A binder for this site on the ferrous iron transporter FeoA-like domain-containing protein from Cytophagales faces a mixed chemical problem. Acidic and basic side chains lie among strands and loops with exposed backbone, next to hydrophobic residues from a helical segment. Covering such a surface means displacing water while giving the buried polar groups new partners.

Target sequence: MFLNKLTYTLRLFKINLNKVQGQTKSVADMVDGETAVISGFTDDQISVKLLEMGFLPGTAVRFNFKAPFGDPVCVSVSGYDLSLRLEEAATISIFN

Starting antibody Fv: VH: QVQLVQSGAEVKKPGASVKVSCKASGYIFTDNDLNWMRQAPGQGLEWMGWIRPNNGRATYADKFQGRVTFTLDTSISTAYMELSRLRSDDTAVYYCAREDLMGELEVKVITIWGQGTLVTVSS VL: DVVMTQSPLSLPVTLGQPASISCRSSQSLQLVENVSLLHWYLQKPGQSPQLLIYLMSNRFSGVPDRFSGSGSGTDFTLKISRVEAEDVGVYYCMQGIRGPFTFGQGTKLEIK

Co-folded model of the target and the binder:
Amino acid sequence: MFLNKLTYTLRLFKINLNKVQGQTKSVADMVDGETAVISGFTDDQISVKLLEMGFLPGTAVRFNFKAPFGDPVCVSVSGYDLSLRLEEAATISIFN
Amino acid sequence: QVQLVQSGAEVKKPGASVKVSCKASGYIFTDNDLNWMRQAPGQGLEWMGWIRPNNGRATYADKFQGRVTFTLDTSISTAYMELSRLRSDDTAVYYCAREDLMGELEVKVITIWGQGTLVTVSS
Amino acid sequence: DVVMTQSPLSLPVTLGQPASISCRSSQSLQLVENVSLLHWYLQKPGQSPQLLIYLMSNRFSGVPDRFSGSGSGTDFTLKISRVEAEDVGVYYCMQGIRGPFTFGQGTKLEIK
């Protein structure tokens, strides 16, 4: 279980390293109920906080809902519900 | 054993409301999201929405927004679905179902279903 | 909404013979390479649906190995290598990639 997840995560990371920059879809672009895999980050300073919260490249994220004014958003990562500001969610890249 | 046991069949008139219960056992109720589906007689399955017992928040399919409410009583490990302003085309078997984290990526998947509750809406 | 289309809708099969059910989605269900959020359920007569295959190709606990799933991002197949009497019922594919979650129309498998 753990070894397989780590191996799978490393493979995804290698395949999509070059896609982290620029033109990828972000968590802020997800729709309600959507599931995607985190590919990386576009902001070096915000990413420290996001990693500490559990947003790891190679893990699945589900977009649960967006608050009435579009901020914050609620997502699930590894079974935990987390709230993000929209600007933070925009820095989390996901595989298309 | 994980079980979801639903309330019994209901007969309602158009315009009324119905509240279906779903009692969970065999697991920690707040660990898993619950989904609600329905199936009209002789028809396929239709997703109505979900509720997250850990925070009480629900998401509803647009079709049911404004008519359906999901609630919880965590003290008795029970979820409820209430559908209002019933129409004859709301006649269906209503299901609750639990999500689990599945696979190496730990993706949420609907796994265990309740036995279903027939709701008949007739004039 | 993601539209799920099954074929055939009715599948009479001789006992002991293979069966194959197709499911197509209007949008990609691919999460990553070889992982798609496509699930298969069986609803036996008079019962609630039960999970057979999750994430395109993984058998749920207790599901016999005569069931297998495969596919791409939009085209998926459930196969039964040797149909048994207990396999009778309606088979549904379901997508979980984005809300609203949607099911195929169902494929009714019967022994002829």

All structures and binding outcomes here are computed predictions, and none has been measured experimentally. Antibody residues carry HC or LC for the heavy or light chain, unprefixed residues belong to the target, and numbering is sequential along each chain.

The first mutant combines HC K108Y with LC V32W/F101N. HC Lys108 lies against Arg62 and hydrogen-bonds to Ser76, LC Val32 touches Tyr8, Leu12 and Val37, and LC Phe101 covers Gly33. It comes out far behind the start in the prediction and has no reliable pose. Crowding by the new rings is plausible, but no edit can be singled out.

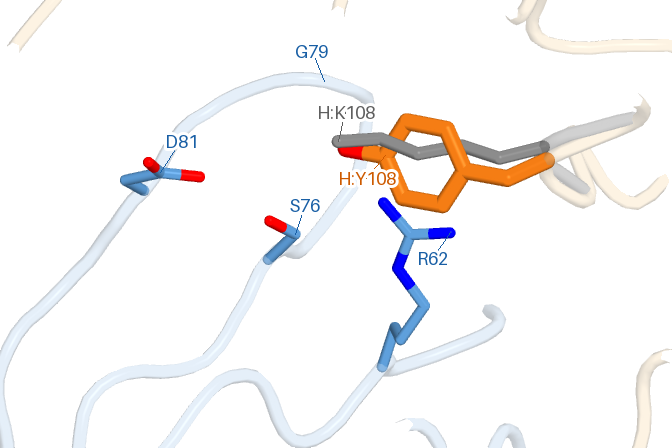
HC K108Y overlaid on the earlier pose near Arg62 and Ser76, with the old side chain gray, the new one orange and target residues blue. Only one of the repeated predictions is pictured each time, with dashes for its possible hydrogen bonds; the text follows the consensus of the predictions, so the two can differ.

HC R52N/N55S/R57T alters CDR-H2. HC Arg52 touches Asn64 and Phe65 and forms a salt bridge with Asp81, HC Asn55 has no steady partner, and HC Arg57 rests on Phe65. The mutant comes out far ahead in the prediction and becomes the running best. HC Asn52 hydrogen-bonds to Asp81, HC Ser55 grazes it, HC Thr57 retains Phe65, and HC Leu105 gains Val37. Together, the shorter side chains may seat the loop more comfortably than two flexible arginines.

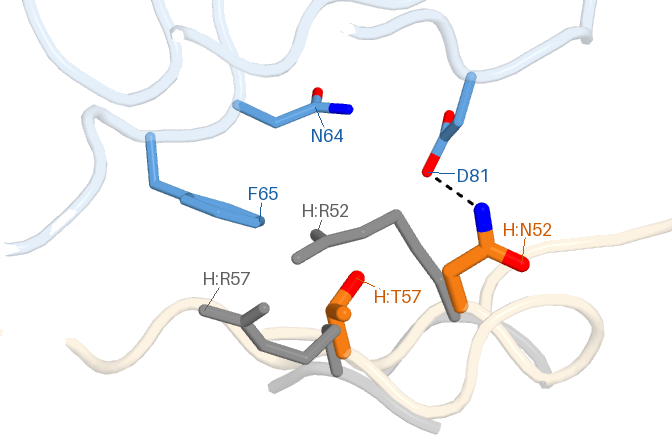
HC R52N/R57T beside Asn64, Phe65 and Asp81.

HC N52Y with LC R98S replaces the new partner of Asp81 and an arginine lying along Val31 and Glu34. In the prediction, this pair comes out behind. HC Tyr52 contacts Phe65 and Asp81 without the hydrogen bond, while LC Ser98 scarcely reaches the target. Either loss could account for the result.

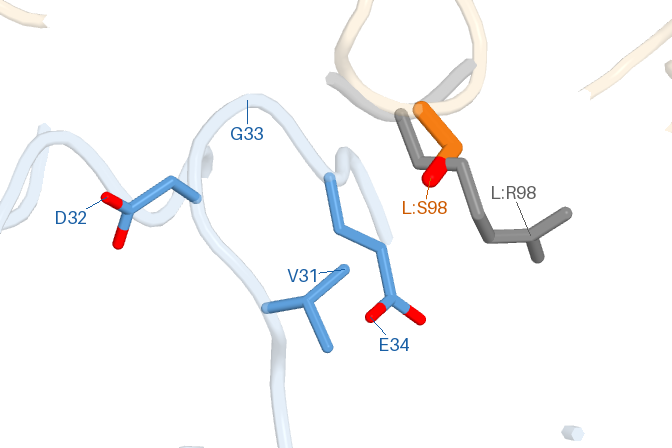
LC R98S beside Val31, Gly33 and Glu34.

The next mutant joins HC N52R, again opposite Asp81, to LC I97T/F101S in CDR-L3. LC Ile97 shares a backbone hydrogen bond with Thr35, and LC Phe101 meets Gly33. It comes out far behind in the prediction, with its placement uncertain. Like the first mutant it removes the ring over Gly33, though neither isolates that edit.

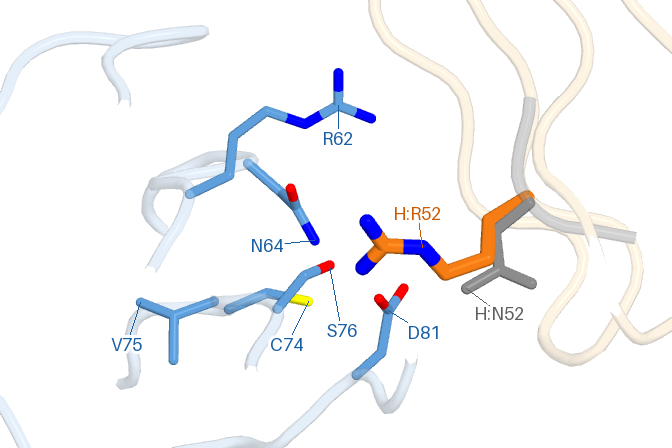
HC N52R overlaid on the earlier pose near Arg62, Asn64 and Asp81.

HC T57F with LC V32W/R98L changes the threonine on Phe65, the valine against Leu12, Val37 and Phe95, and the arginine along Val31 and Glu34. The prediction puts it far behind. HC Phe57 adds Cys74 and LC Leu98 keeps both neighbours, but LC Trp32 retains only Phe95, and HC Leu105 loses Val37. Tryptophan may be too bulky for this shared hydrophobic patch.

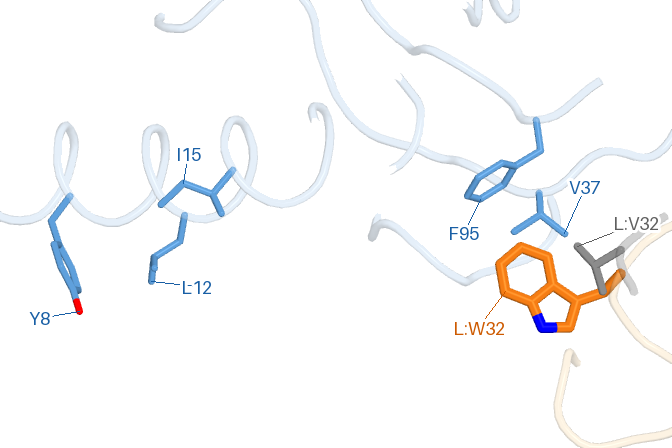
LC V32W among Leu12, Val37 and Phe95.

In HC D33N/E106D with LC R98E, the edits fall on HC Asp33 and HC Glu106, which form salt bridges with Arg62 and Lys5 respectively, and on the arginine beside Glu34. This mutant comes out far behind in the prediction and cannot be placed reliably. Neutralizing a partner of Arg62, shortening the reach to Lys5 and setting an acid next to Glu34 could each contribute.

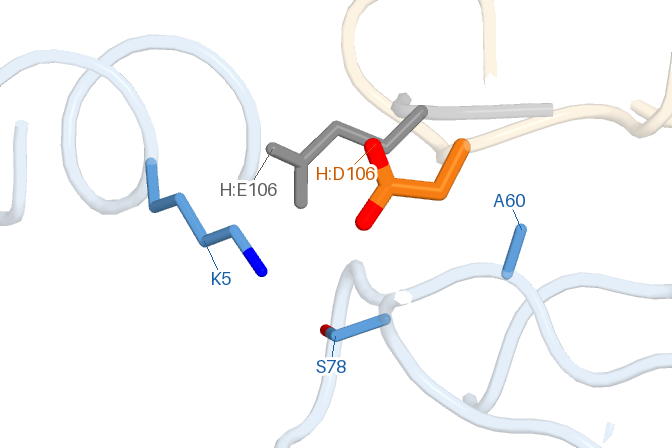
HC E106D overlaid on the earlier pose near Lys5, Ala60 and Ser78.

LC E33P/I97H replaces a CDR-L1 glutamate touching Ile15 and the isoleucine whose backbone pairs with Thr35. It comes out ahead in the prediction, and both edits pass into the running best. Both contacts persist, HC Glu104 gains Leu12, and HC Leu105 and LC Val32 reach Phe13, the former leaving Tyr8. Proline may stiffen CDR-L1 in a shape that suits the helix, although its effect is not separated from that of the histidine.

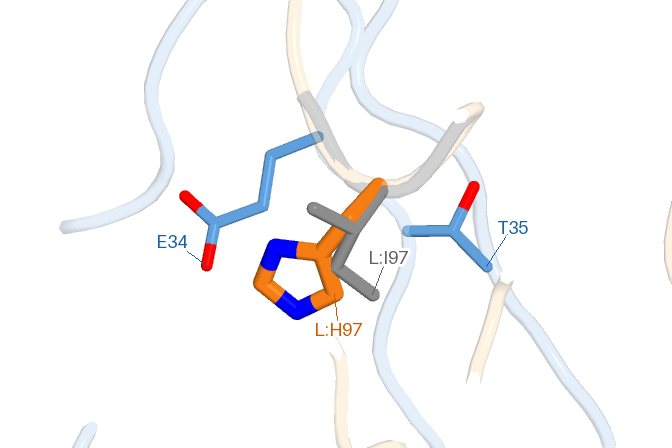
LC I97H beside Glu34 and Thr35.

LC G96H/R98N alters a glycine that skims Gly33 and Thr35, and the arginine, which now lies near Lys25, touches Val31 and forms a salt bridge with Glu34. Here the mutant comes out behind in the prediction. LC His96 makes only glancing contacts, LC Asn98 touches Glu34 without pairing charges, and HC Glu104 loses Lys5 and Leu12. The missing salt bridge is one likely cost.

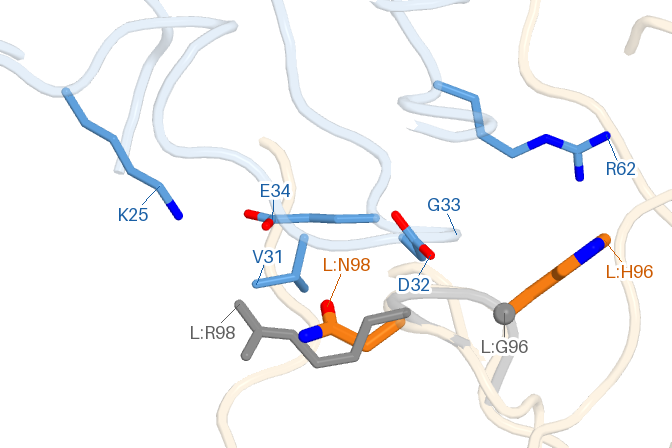
LC G96H/R98N near Val31, Gly33, Glu34 and Arg62.

HC S55K/E106Q/K108Y changes the serine grazing Asp81, the glutamate now hydrogen-bonded to Ser78, and the lysine that lies on Arg62 and bonds to Ser76. In the prediction it comes out far behind. HC Lys55 gains a hydrogen bond to the Asp81 backbone, but HC Gln106 only brushes Lys5 and Ala60, and HC Tyr108 meets Arg62 and Ser76 without bonding. Losing both bonds to the target's serines probably outweighs the gain.

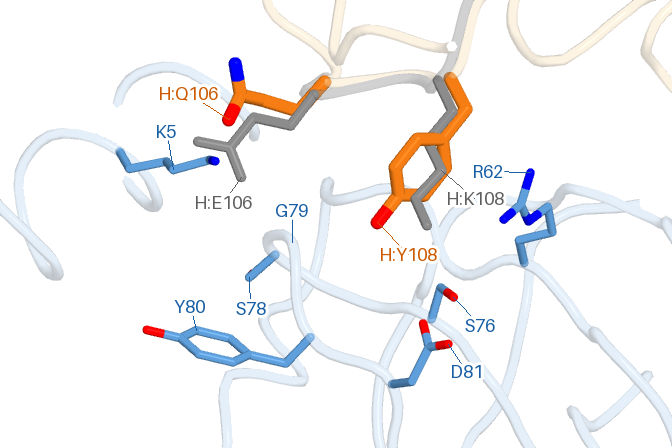
HC E106Q/K108Y near Lys5, Arg62, Ser76 and Ser78.

HC L101H with LC V35F/G99H puts rings in place of a leucine on Ser78 and Gly79, a valine on Phe13, and a glycine backbone-bonded to Asp32. The combination comes out far behind in the prediction. HC His101 keeps only Gly79, and LC Phe35 has no steady contact. LC His99 keeps the bond and presses on Asp32 and Gly33, while HC Trp50 loses Gly33 and Arg62, suggesting that added bulk displaces neighbouring contacts.

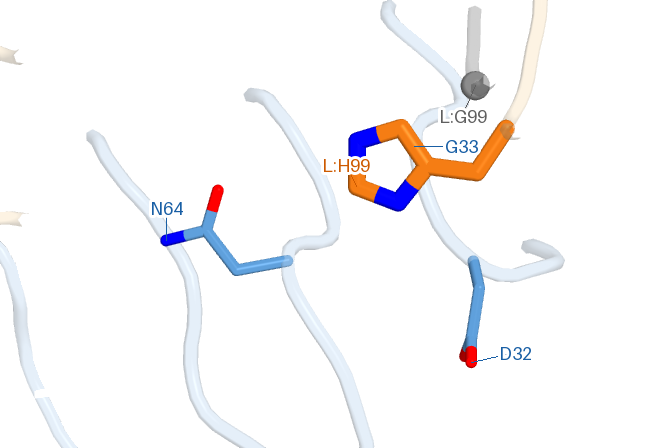
LC G99H beside Asp32, Gly33 and Asn64.

LC V32M/R98K exchanges the valine now on Phe13, Ile15 and Val37 and the arginine paired with Glu34 for chemical relatives. The prediction places this mutant behind. LC Met32 contacts Leu12, Val37 and Phe95, HC Leu105 loses Phe13, and LC Lys98 touches Val31 and Glu34 without the salt bridge. Although HC Glu106 regains its bridge to Lys5, preserving charge and hydrophobicity seems insufficient when side-chain shape changes.

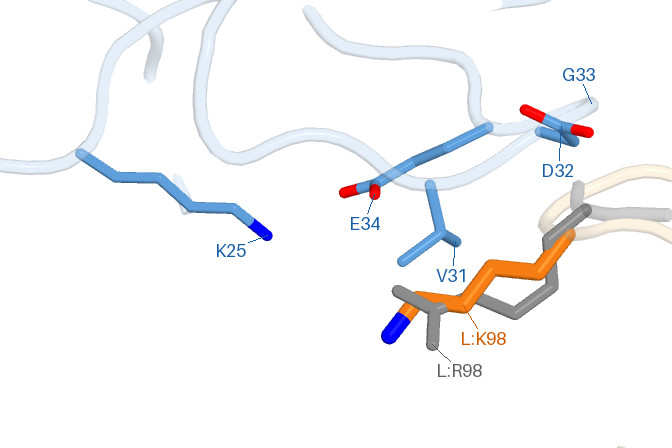
LC R98K near Lys25, Val31 and Glu34.

HC E104F/L105Q lies in CDR-H3. HC Glu104 has a backbone hydrogen bond to Lys5 and leans on Tyr8 and Leu12, while HC Leu105 contacts Phe13 and Val37 and pairs its backbone with Ala60. This mutant comes out far behind in the prediction, without a dependable pose. A polar amide probably suits the hydrophobic patch poorly, though the new ring may also interfere.

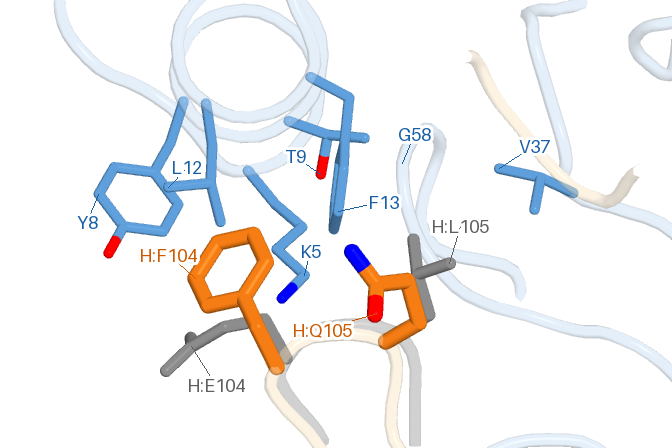
HC E104F/L105Q overlaid on the earlier pose near Tyr8, Leu12, Phe13 and Val37.

HC S55I with LC R98T/G99R changes the serine near Asp81, the arginine paired with Glu34 and the glycine bonded to Asp32. It comes out far behind in the prediction, and its contacts are unresolved. Removing the salt bridge while adding a long side chain so close to the target backbone may be responsible.

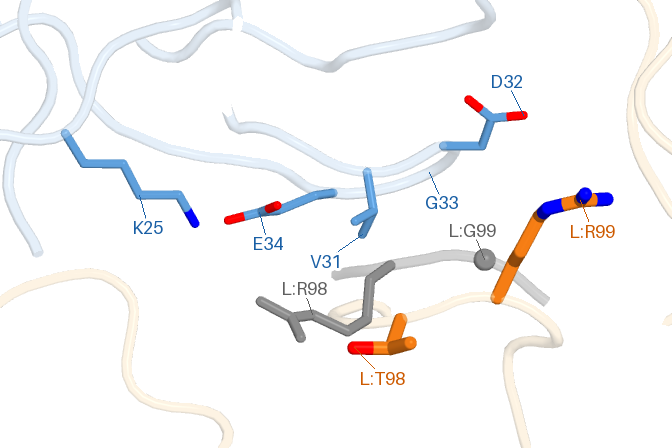
LC R98T/G99R with Asp32, Gly33 and Glu34.

In HC T59Y/V107K/K108Q, the threonine lightly touches Asn64 and Phe65, the valine skims Ala60, and the lysine bonds to Ser76 beside Arg62. The mutant comes out far behind in the prediction and settles into no trustworthy pose. Moving the positive charge by one position may disturb CDR-H3, but there are no contacts to confirm this.

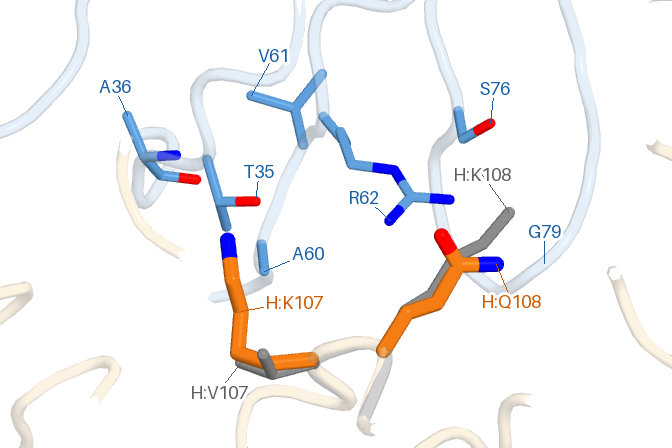
HC V107K/K108Q overlaid on the earlier pose near Ala60, Arg62 and Ser76.

HC W50D/T57N replaces the tryptophan spanning Gly33, Arg62 and Asn64, and the threonine on Phe65. In the prediction, the pair comes out far behind, with no reliable placement. Aspartate could in principle attract Arg62, but it probably cannot replace the broad surface of an indole ring.

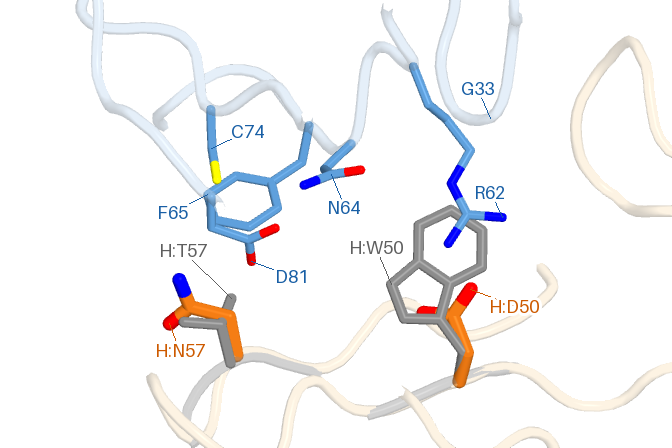
HC W50D/T57N overlaid on the earlier pose near Gly33, Arg62, Asn64 and Phe65.

HC L105I with LC L31F/R98L alters the leucine on Phe13 and Val37, a CDR-L1 leucine lying along Thr35, Ala36 and Val37, and the partner of Glu34. This mutant comes out far behind in the prediction, its pose uncertain. Altered branching and bulk around Val37 may compound the loss of the salt bridge.

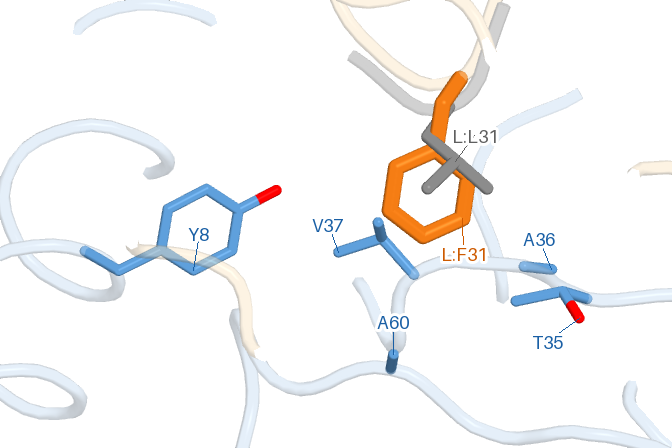
LC L31F with Thr35, Ala36 and Val37.

LC L37N/H97I/G99A replaces a leucine touching Thr35, restores isoleucine where the backbone bonds to Thr35, and adds a methyl group to the glycine bonded to Asp32. It comes out ahead in the prediction and becomes the running best. LC Asn37 only grazes Thr35, LC Ile97 keeps its bond, and LC Ala99 now rests on Gly33 and bonds to its backbone. This closer fit may offset several lost contacts, including that of LC Phe101 with Gly33, although no edit is tested alone.

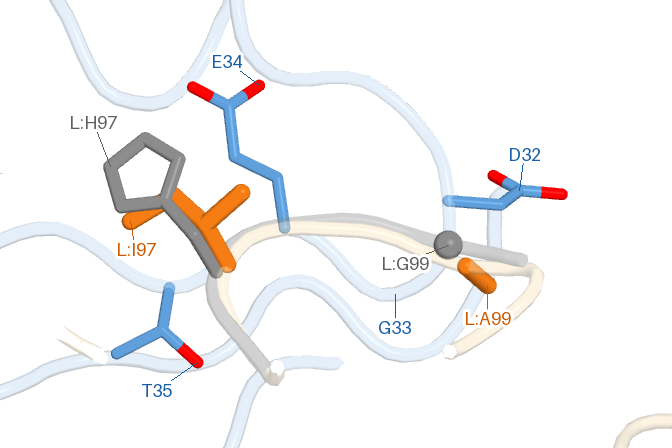
LC H97I/G99A beside Asp32, Gly33, Glu34 and Thr35.

This mutant is the overall best. It carries HC R52N/N55S/R57T and LC E33P/L37N/G99A, has a confidently modelled interface, and comes out far ahead of the start in the prediction.

Final sequence: VH: QVQLVQSGAEVKKPGASVKVSCKASGYIFTDNDLNWMRQAPGQGLEWMGWINPNSGTATYADKFQGRVTFTLDTSISTAYMELSRLRSDDTAVYYCAREDLMGELEVKVITIWGQGTLVTVSS VL: DVVMTQSPLSLPVTLGQPASISCRSSQSLQLVPNVSNLHWYLQKPGQSPQLLIYLMSNRFSGVPDRFSGSGSGTDFTLKISRVEAEDVGVYYCMQGIRAPFTFGQGTKLEIK

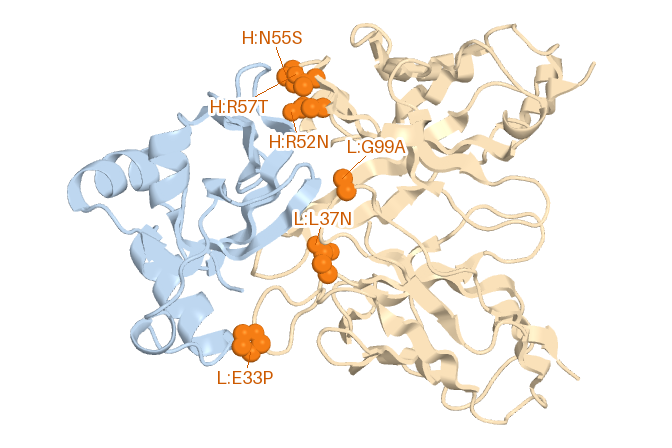
The final complex, with the target pale blue, the binder pale orange and side chains that differ from the start as orange spheres.

Against this target, the predictions favor surrounding Arg62 with the acids HC Asp33 and HC Glu99 and the broad ring of HC Trp50, while HC Lys108 and HC Glu106 hydrogen-bond to Ser76 and Ser78. Near Phe65 and Asp81 they favor short, neutral polar residues at HC 52, 55 and 57. The hydrophobic patch around Phe13 and Val37 is best served by modest aliphatic side chains, namely HC Leu105, LC Leu31 and LC Val32, with proline alongside at LC 33. From Gly33 to Thr35, the preferred arrangement has backbone hydrogen bonds from LC 97 and a small LC 99, with LC Arg98 paired to Glu34.

Because the edits come in groups, preferences at single positions remain inferences. Taken together, the predictions argue against bulky residues at LC 32 and LC 99, replacing LC Arg98 or HC Lys108, and putting polar side chains in place of HC Trp50 or HC Leu105.